The target is ribonuclease VapC from Synechococcales.

Target sequence: MRQILIDSGILLSYYQQQEPLHQAVVDFFDQTAAQLITSPICIAEVLWLLGDPGDPRVLAAQNHLLGAVSRGGIEAINLLPEDYARIVELNERYADLPGDFADLTLVTLSERLDVAEILSLDSDFDVYRRFRREPFCRVPIG

Starting minibinder sequence: SSGEAKAGNDLLEEMLNNLDKVSIDEIRRVVDNSKNWSYAELTERFRLLVSIYRRGKASGKLSKLQRDQLFALMVIARAHVKAARRREEAAQ

Structure prediction before any mutation:
């Protein structure tokens, strides 16, 4: 089965209708046969960025994402101790490129799971390398 | 006032539409001056800040320092939204 990593930015675009690529992301999620994969850190970031769950619309979006994970529509793969050690190395390697922790969790998952394909709007994934050498395979969208 | 909130959110929308002109100092002023805005106005402010943050990162137009400063303001902004909801619930 084809596996594609997705980042926080793609997930946010799915839930925010005012984002420029919202509809393209929705269409991609509806049409893809691939298993969408992310980290729990990306999930946590999206939930926080969606806003105050006291707003019923925000809560509905948060629960929709959590439900998709629960049903296996998106697989949130837990980090292992070796992933944290790898992220320490990635922080040193990319000290001059301001990546964040969530992005680096996807780099280490990509390596451990051997998943090269990523759907992301973030140009930093053109710079990150898998196994210290290999580029990501960017999935086109929009 | 509602006019002040509209002006503040219009400023943020202008920055969102031209990320080269993002000013952390102007964003800080909007956040600092918005404590009495309505829940709806503060919710829109937060959405705009999130959009600036994510699109600024994705495009590379915000430096790491700018993104860190903006994120700190977003934490404050999110707390303002929660406080406004509680204020309006208490007034009902």
């Amino acid at each position: 089965m084809r596996q594609i990593l997705i980042d926080s930015g793609i997930l946010l675009s799915y839930y925010q209708q005012q984002e420029p690529l919202h509809q393209a992301v929705v269409d991609f999620f509806d049409q893809t046969a691939a298993q969408l994969i992310t980290s729990p850190i990306c999930i946590a970031e999206v939930l926080w960025l969606l806003g105050d769950p006291g707003d019923p619309r925000v809560l509905a979006a948060q629960n929709h994402l959590l439900g998709a994970v629960s049903r296996g529509g998106i697989e949130a793969i837990n980090l292992l101790p070796e992933d944290y050690a790898r992220i320490v190395e990635l922080n040193e390697r990319y000290a001059d490129l301001p990546g964040d922790f969530a992005d680096l969790t996807l780099v280490t998952l990509s390596e451990r799971l051997d998943v090269a394909e990523i759907l992301s709007l973030d140009s930093d994934f053109d710079v990150y390398r898998r196994f210290r050498r290999e580029p990501f395979c960017r999935v086109p969208i929009g | 006032s509602s006019g002040e909130a509209k002006a503040g959110n219009d400023l943020l929308e202008e920055m969102l539409n031209n990320l080269d002109k993002v000013s952390i100092d102007e964003i800080r002023r909007v956040v600092d001056n918005s404590k009495n805005w309505s829940y709806a106005e503060l919710t829109e402010r937060f959405r705009l800040l999130v959009s600036i943050y994510r699109r600024g990162k994705a495009s590379g137009k915000l430096s790491k320092l700018q993104r860190d400063q903006l994120f700190a303001l977003m934490v404050i902004a999110r707390a303002h939204v929660k406080a406004a909801r509680r204020r309006e619930e208490a007034a009902q």

All structures and binding effects described here are inferred by computation rather than measured.

Does pairing the binder mutations F46V and A58N raise, lower or preserve predicted binding? It lowers it sharply, so the starting design remains the current lead. There, binder Phe46 rests against target Trp48 and Gly51, while binder Ala58 touches target Leu121 and hydrogen-bonds through its backbone to target Ser123. The variant cannot be placed reliably, and either mutation could be responsible.

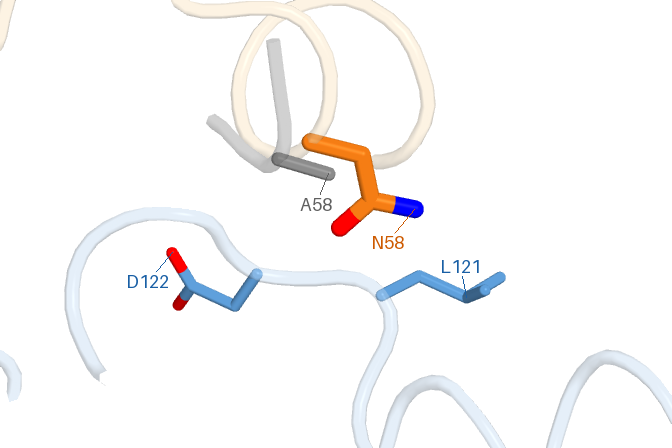
A58N beside target Leu121 and Asp122, with the old side chain gray, the new one orange and target residues blue. Dashes in these pictures mark polar contacts in a single prediction; the discussion ignores those that don't recur across predictions.

Is predicted binding worse or better with R85V? Far better, and this design becomes the current lead. Binder Arg85 forms a salt bridge with target Asp52, whereas valine lies against target Asp55. Binder Tyr39 also shifts its hydrogen bonds from target Asp52 and the Asp55 backbone to target Asp55 and Arg57. The smaller side chain may let this end of the interface settle more favorably.

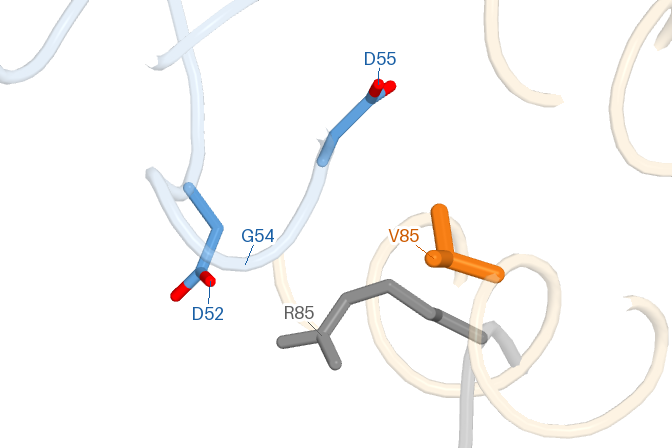
R85V with target Asp52, Gly54 and Asp55.

If we swap in Y39Q, R47K and A58S, is the binder expected to hold on any differently? Yes, much more weakly, so the current lead stays. Binder Gln39 loses tyrosine's hydrogen bonds, and binder Ser58 lacks the backbone bonds to target Ser123. Binder Lys47 also sits near the similarly charged target Arg57. All three changes could contribute.

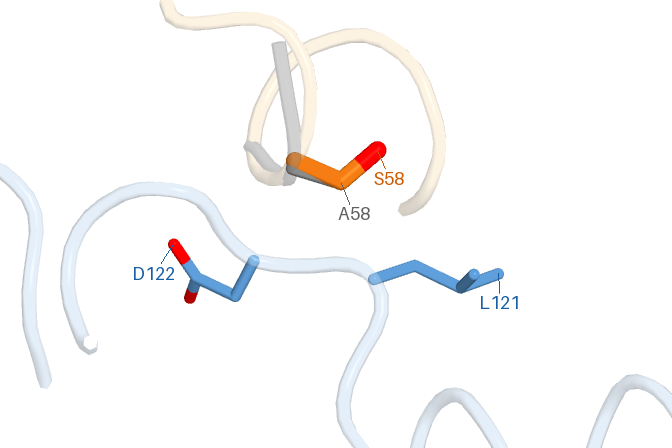
A58S with target Leu121 and Asp122.

After R47E, R78H and E89Q, does predicted binding go down? Yes, steeply, and the mutations are dropped. In the current lead, binder Arg78 hydrogen-bonds to the backbone of target Trp48 and Gly51 and pairs with target Asp52. Binder Arg47 meets target Gln18, and binder Glu89 only grazes the target. Losing Arg78 is a plausible cause, but no dependable complex emerges to show it.

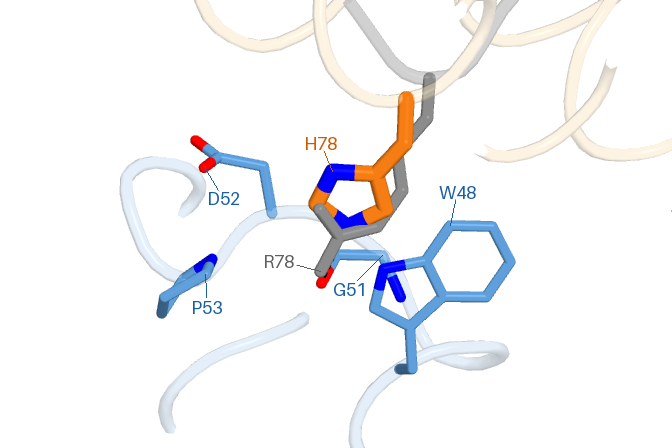
R78H with target Trp48, Gly51, Asp52 and Pro53.

In which direction do R47H, A58L and R78W push predicted binding? Far downward, leaving the current lead in place. Tryptophan lacks the charge of binder Arg78, and leucine may crowd the spot where binder Ala58 approaches the target backbone. Both explanations are tentative, since the variant has no clear placement.

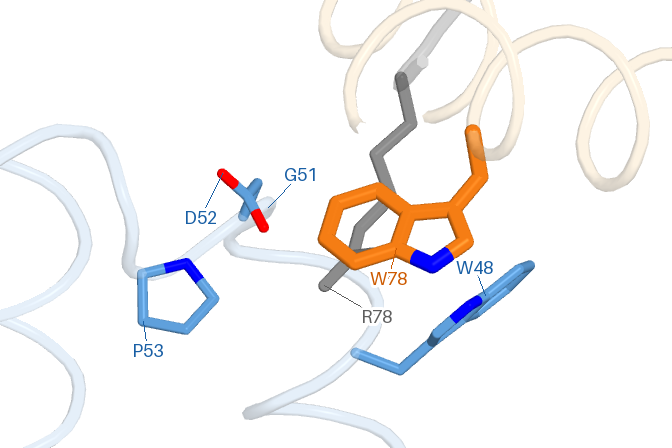
R78W with target Trp48, Gly51, Asp52 and Pro53.

Does R78K alone raise, lower or preserve predicted binding? It lowers it, so arginine stays. Binder Lys78 still hydrogen-bonds to the backbone of target Trp48, but loses the bond to target Gly51 and the salt bridge to target Asp52. Positive charge alone seems insufficient: arginine's broad, flat tip can engage more partners at once than lysine's amine.

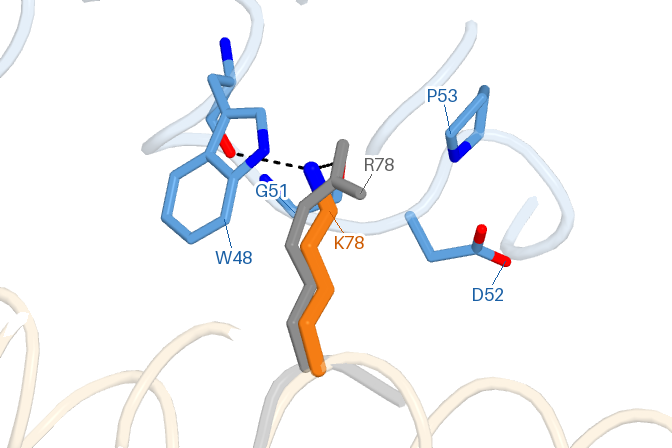
R78K with target Trp48, Gly51, Asp52 and Pro53.

Is modelled binding worse or better with R54P, R55M and V75S? Far worse, and none is kept. In the current lead, binder Arg54 and Arg55 pair with target Glu45 and Glu19, respectively, and binder Val75 touches target Trp48. The mutations remove both charges and a nonpolar side chain, and proline may distort the binder's third helix. No reliable complex is available to distinguish these effects.

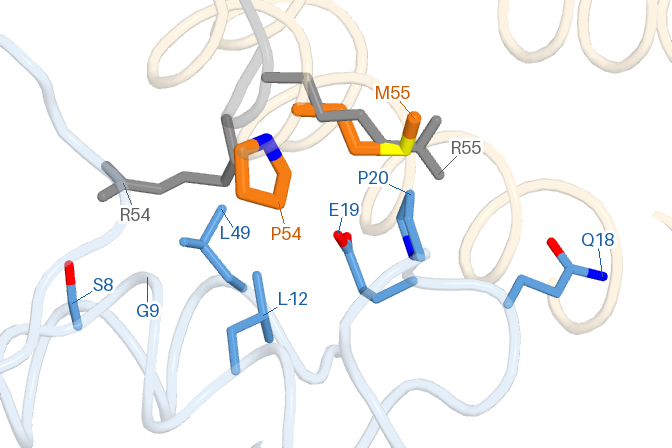
R54P and R55M with target residues including Leu12, Glu19, Pro20 and Leu49.

If we swap in R78F, does the binder's predicted hold change? Yes, it weakens greatly, so the current lead stands. The variant's position on the target is uncertain, but phenylalanine can supply neither the hydrogen bonds nor the salt bridge of binder Arg78. An aromatic ring appears to be a poor substitute, even with target Trp48 nearby.

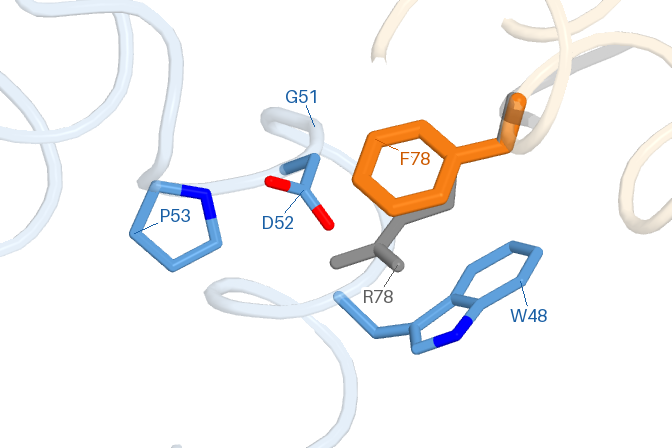
R78F, overlaid on the earlier design's pose, with target Trp48, Gly51 and Asp52.

After Y39E, does computed binding go down? Yes, a long way, and tyrosine is retained. Binder Tyr39 lies against and hydrogen-bonds to target Asp55 and Arg57, while glutamate finds no lasting partner. Binder Arg78 and Lys82 also lose their salt bridges to target Asp52. A negative charge may be unwelcome near these aspartates, on top of the loss of the ring.

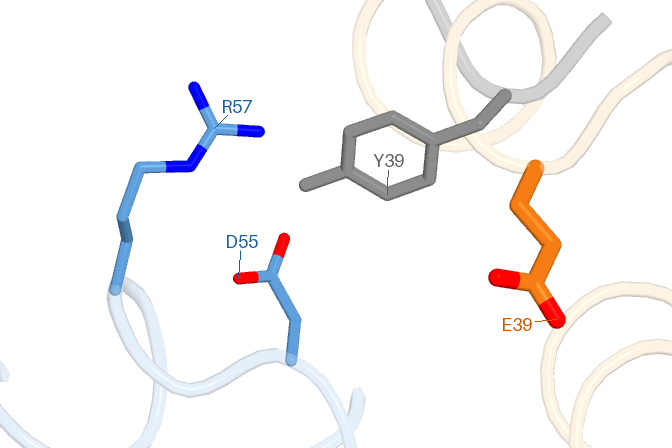
Y39E with target Asp55 and Arg57.

In which direction do F71L and K82L push predicted binding? Upward, and both join R85V in the current lead. Binder Leu71 touches target Trp48, as phenylalanine does. Binder Leu82 gives up the salt bridge to target Asp52 but lies against both that residue and target Gly54, and binder Arg47 gains a hydrogen bond to target Gln18. A closer fit to the loop may outweigh the lost charge pair, though neither mutation is tested alone.

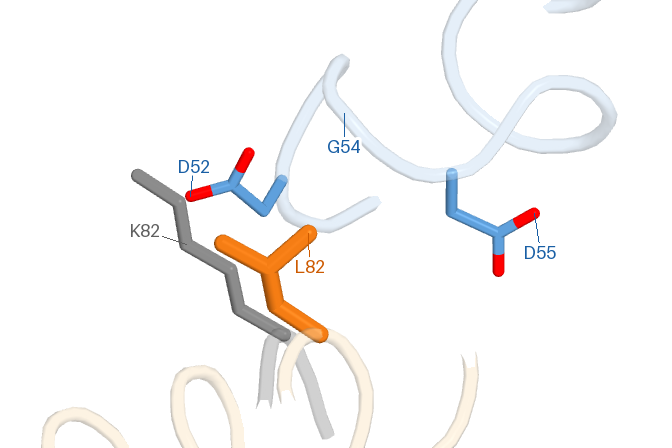
K82L with target Asp52, Gly54 and Asp55.

Does R54H raise, lower or preserve modelled binding? It lowers it, so the current lead is unchanged. Binder Arg54 reaches target Leu12, Leu49 and Glu45. Histidine keeps Leu12 and adds target Gly9, but loses the other two. Its short, rigid ring may fill this site less well than a long, flexible chain.

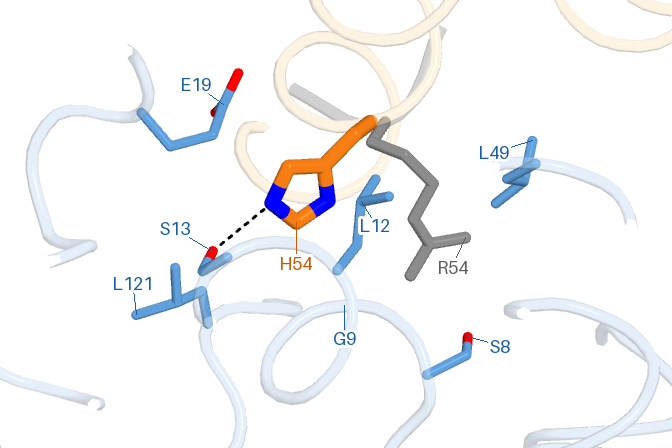
R54H with target residues including Gly9, Leu12 and Leu49.

Is predicted binding worse or better with E44R, R54M and L71F? Better, making this the current lead, with Phe71 restored. Binder Met54 nestles against target Ser8 and Leu49, so the salt bridge to target Glu45 appears dispensable. Binder Phe71 meets target Trp48, binder Phe46 gains contact with target Leu49, and binder Arg44 has no consistent target partner. Methionine's flexible, nonpolar chain plausibly helps, but the gain belongs to the three mutations together.

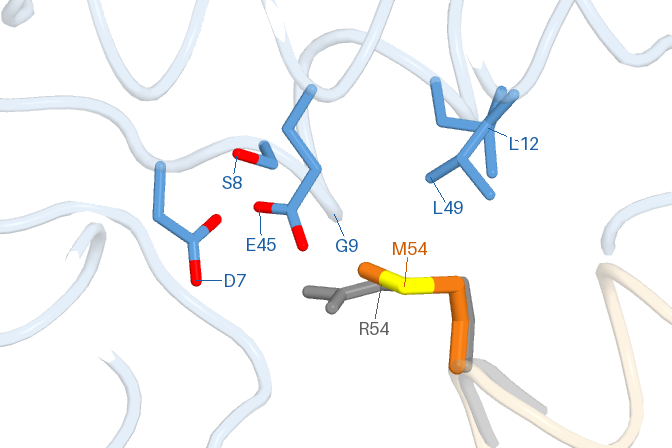
R54M with target residues including Ser8, Leu12, Glu45 and Leu49.

If we swap in Y39I, F46S and K57E, is the binder expected to hold on differently? Yes, far less well, and the design is set aside. In the current lead, binder Lys57 pairs with target Asp100, Asp103 and Asp122, a cluster likely to repel glutamate. The variant sits differently, with binder Glu57 meeting target Arg132, and neither Ile39 nor Ser46 of the binder stays in contact.

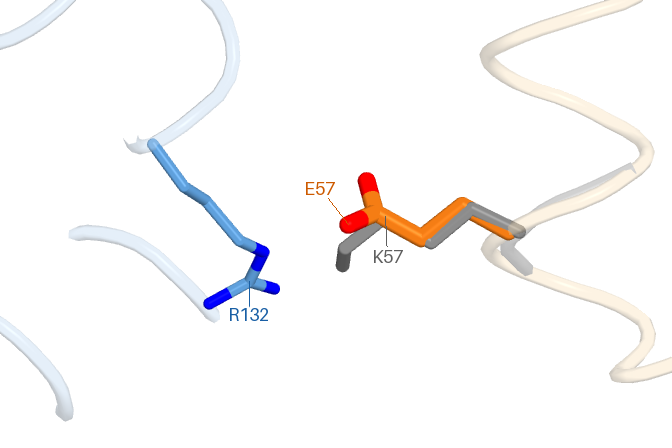
K57E with target Arg132, the old binder overlaid on the new pose.

After M54Q and R78E, does predicted binding go down? Yes, heavily, so neither is carried forward. Binder position 54 becomes more polar, and position 78 turns negative where arginine pairs with target Asp52. Repulsion is a reasonable guess, although the variant yields no trustworthy arrangement to inspect.

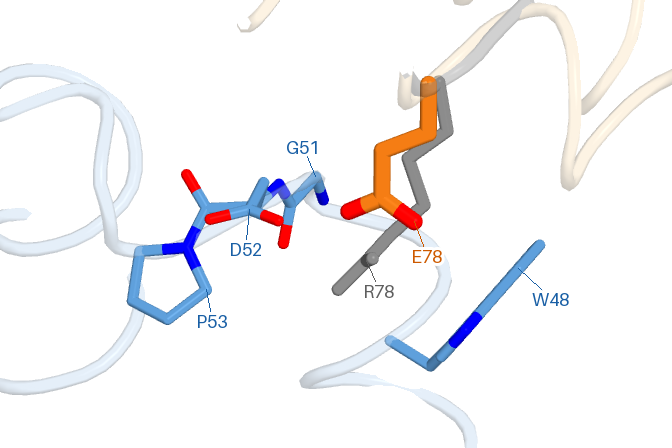
R78E, overlaid on the earlier design's pose, with target Trp48, Gly51 and Asp52.

In which direction do V50I and S59H push computed binding? Sharply downward, and the current lead stays. Binder Val50 touches target Leu49, whereas isoleucine meets target Leu12 and Gln16. Binder position 59 only brushes target Ser123 in either design. Extra bulk may disturb the fit, but these modest contact changes do not explain so large a drop.

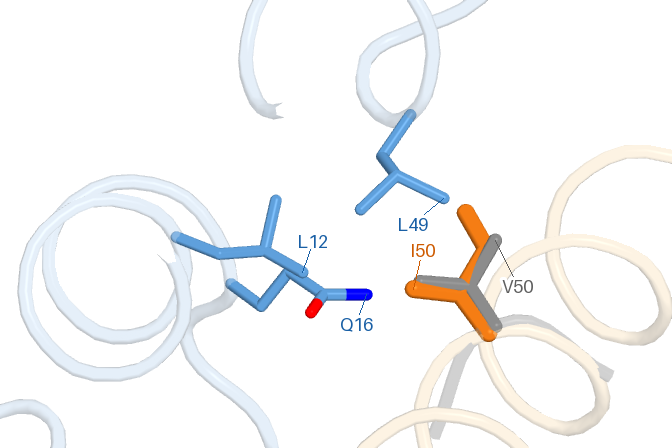
V50I with target Leu12, Gln16 and Leu49.

Does V81N raise, lower or preserve predicted binding? It lowers it, so valine remains. Binder Val81 just grazes target Asp55, and asparagine makes no persistent contact. The contacts say little here, though asparagine's weak preference for helices might unsettle the binder's fourth helix.

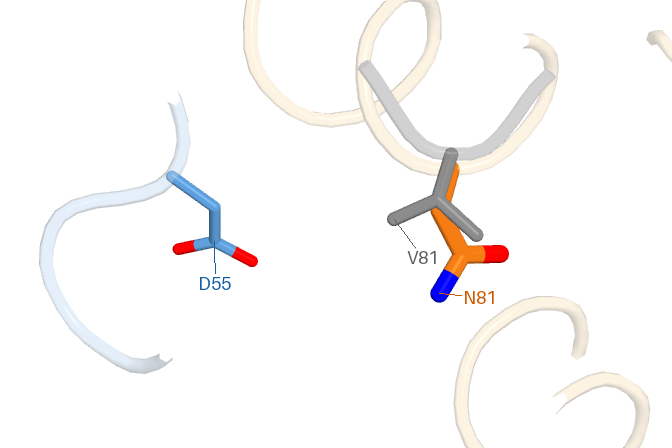
V81N with target Asp55.

Is modelled binding worse or better with L82Y and V85R? Worse, and both are dropped. Binder Tyr82 only skims target Asp52, losing leucine's fit against the loop. Binder Arg85 regains its salt bridge to that aspartate, and binder Tyr39 switches a hydrogen bond from target Asp55 back to Asp52. This echoes the starting design and suggests that an added salt bridge need not help.

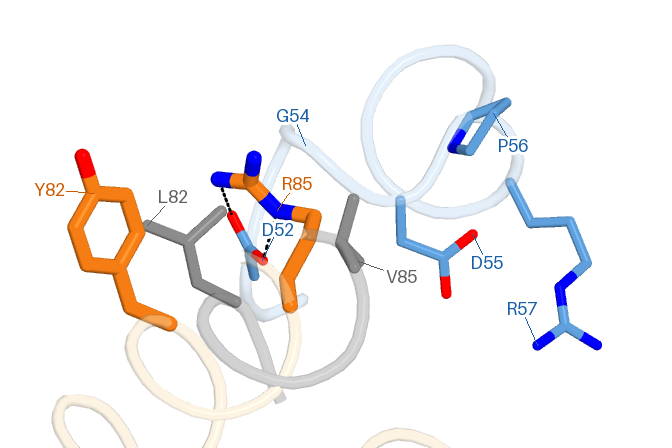
V85R and L82Y with target residues including Asp52, Gly54 and Asp55.

If we swap in R55I, F71L and V85T, does the predicted hold change? Yes, it loosens, so the current lead stands. Binder Ile55 still touches target Pro20 but cannot form a salt bridge with target Glu19, and binder Leu71 no longer reliably meets target Trp48. A new hydrogen bond from binder Thr85 to target Asp55 apparently fails to compensate.

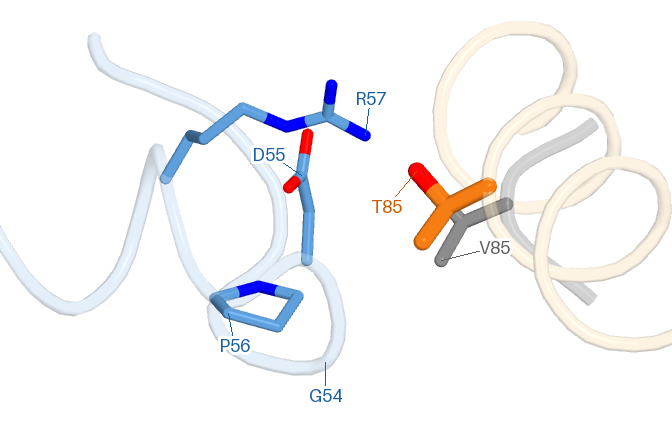
V85T with target Gly54, Asp55, Pro56 and Arg57.

After Y39R and K57Q, does predicted binding go down? Yes, it does, and neither is adopted. Binder Arg39 pairs with target Asp55 but brings positive charge close to target Arg57. Binder Gln57 trades lysine's salt bridges to the acidic cluster for a hydrogen bond to target Asp100. Either exchange could account for the loss.

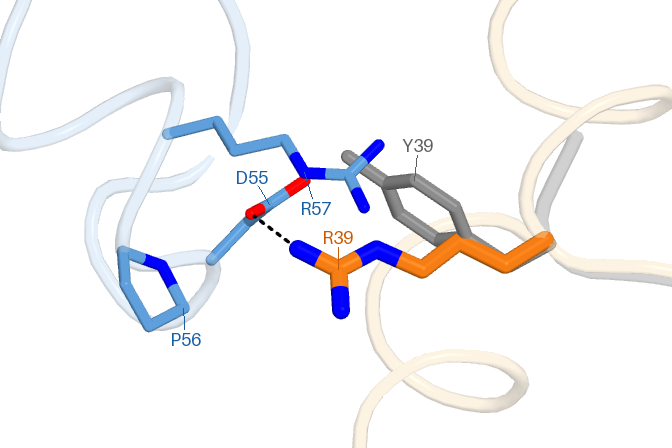
Y39R with target Asp55, Pro56 and Arg57.

The best design overall carries E44R, R54M, K82L and R85V, and is predicted to bind far better than the start.

Final sequence: SSGEAKAGNDLLEEMLNNLDKVSIDEIRRVVDNSKNWSYAELTRRFRLLVSIYMRGKASGKLSKLQRDQLFALMVIARAHVLAAVRREEAAQ

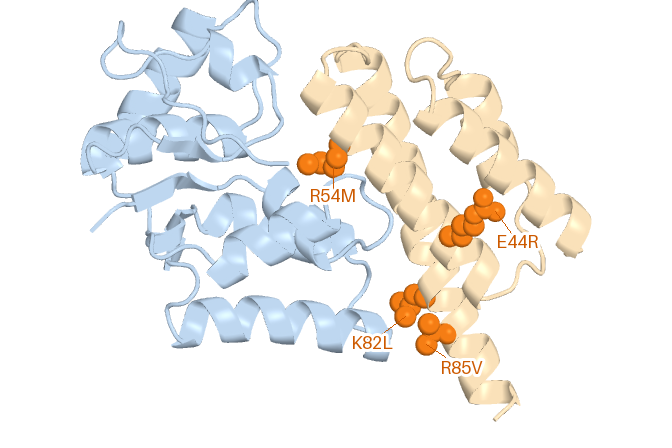
The final complex, with the target pale blue, the binder pale orange and side chains that differ from the start as orange spheres.

Against this target, the predictions favor a binder whose third and fourth helices combine a nonpolar patch with well-placed polar anchors. Binder Phe46, Val50 and Met54 gather around target Leu49, while binder Phe71, Met74 and Val75 cover target Trp48. Single mutations give the clearest support for three binder choices: arginine at 78 for the target's backbone and Asp52, tyrosine at 39 for target Asp55 and Arg57, and compact valine rather than arginine at 85.

Combined mutations suggest, less firmly, that the binder needs lysine at 57 for the target's aspartate cluster, arginine at 55 for target Glu19, small alanine at 58 beside target Ser123, and leucine at 82 against the target's Asp52 loop. The predictions disfavor any tested replacement of binder Arg78, glutamate at 39, histidine at 54 and asparagine at 81. They probably also disfavor negative charge at 57, proline within the third helix, a smaller residue at 46 and added bulk at 50 or 58.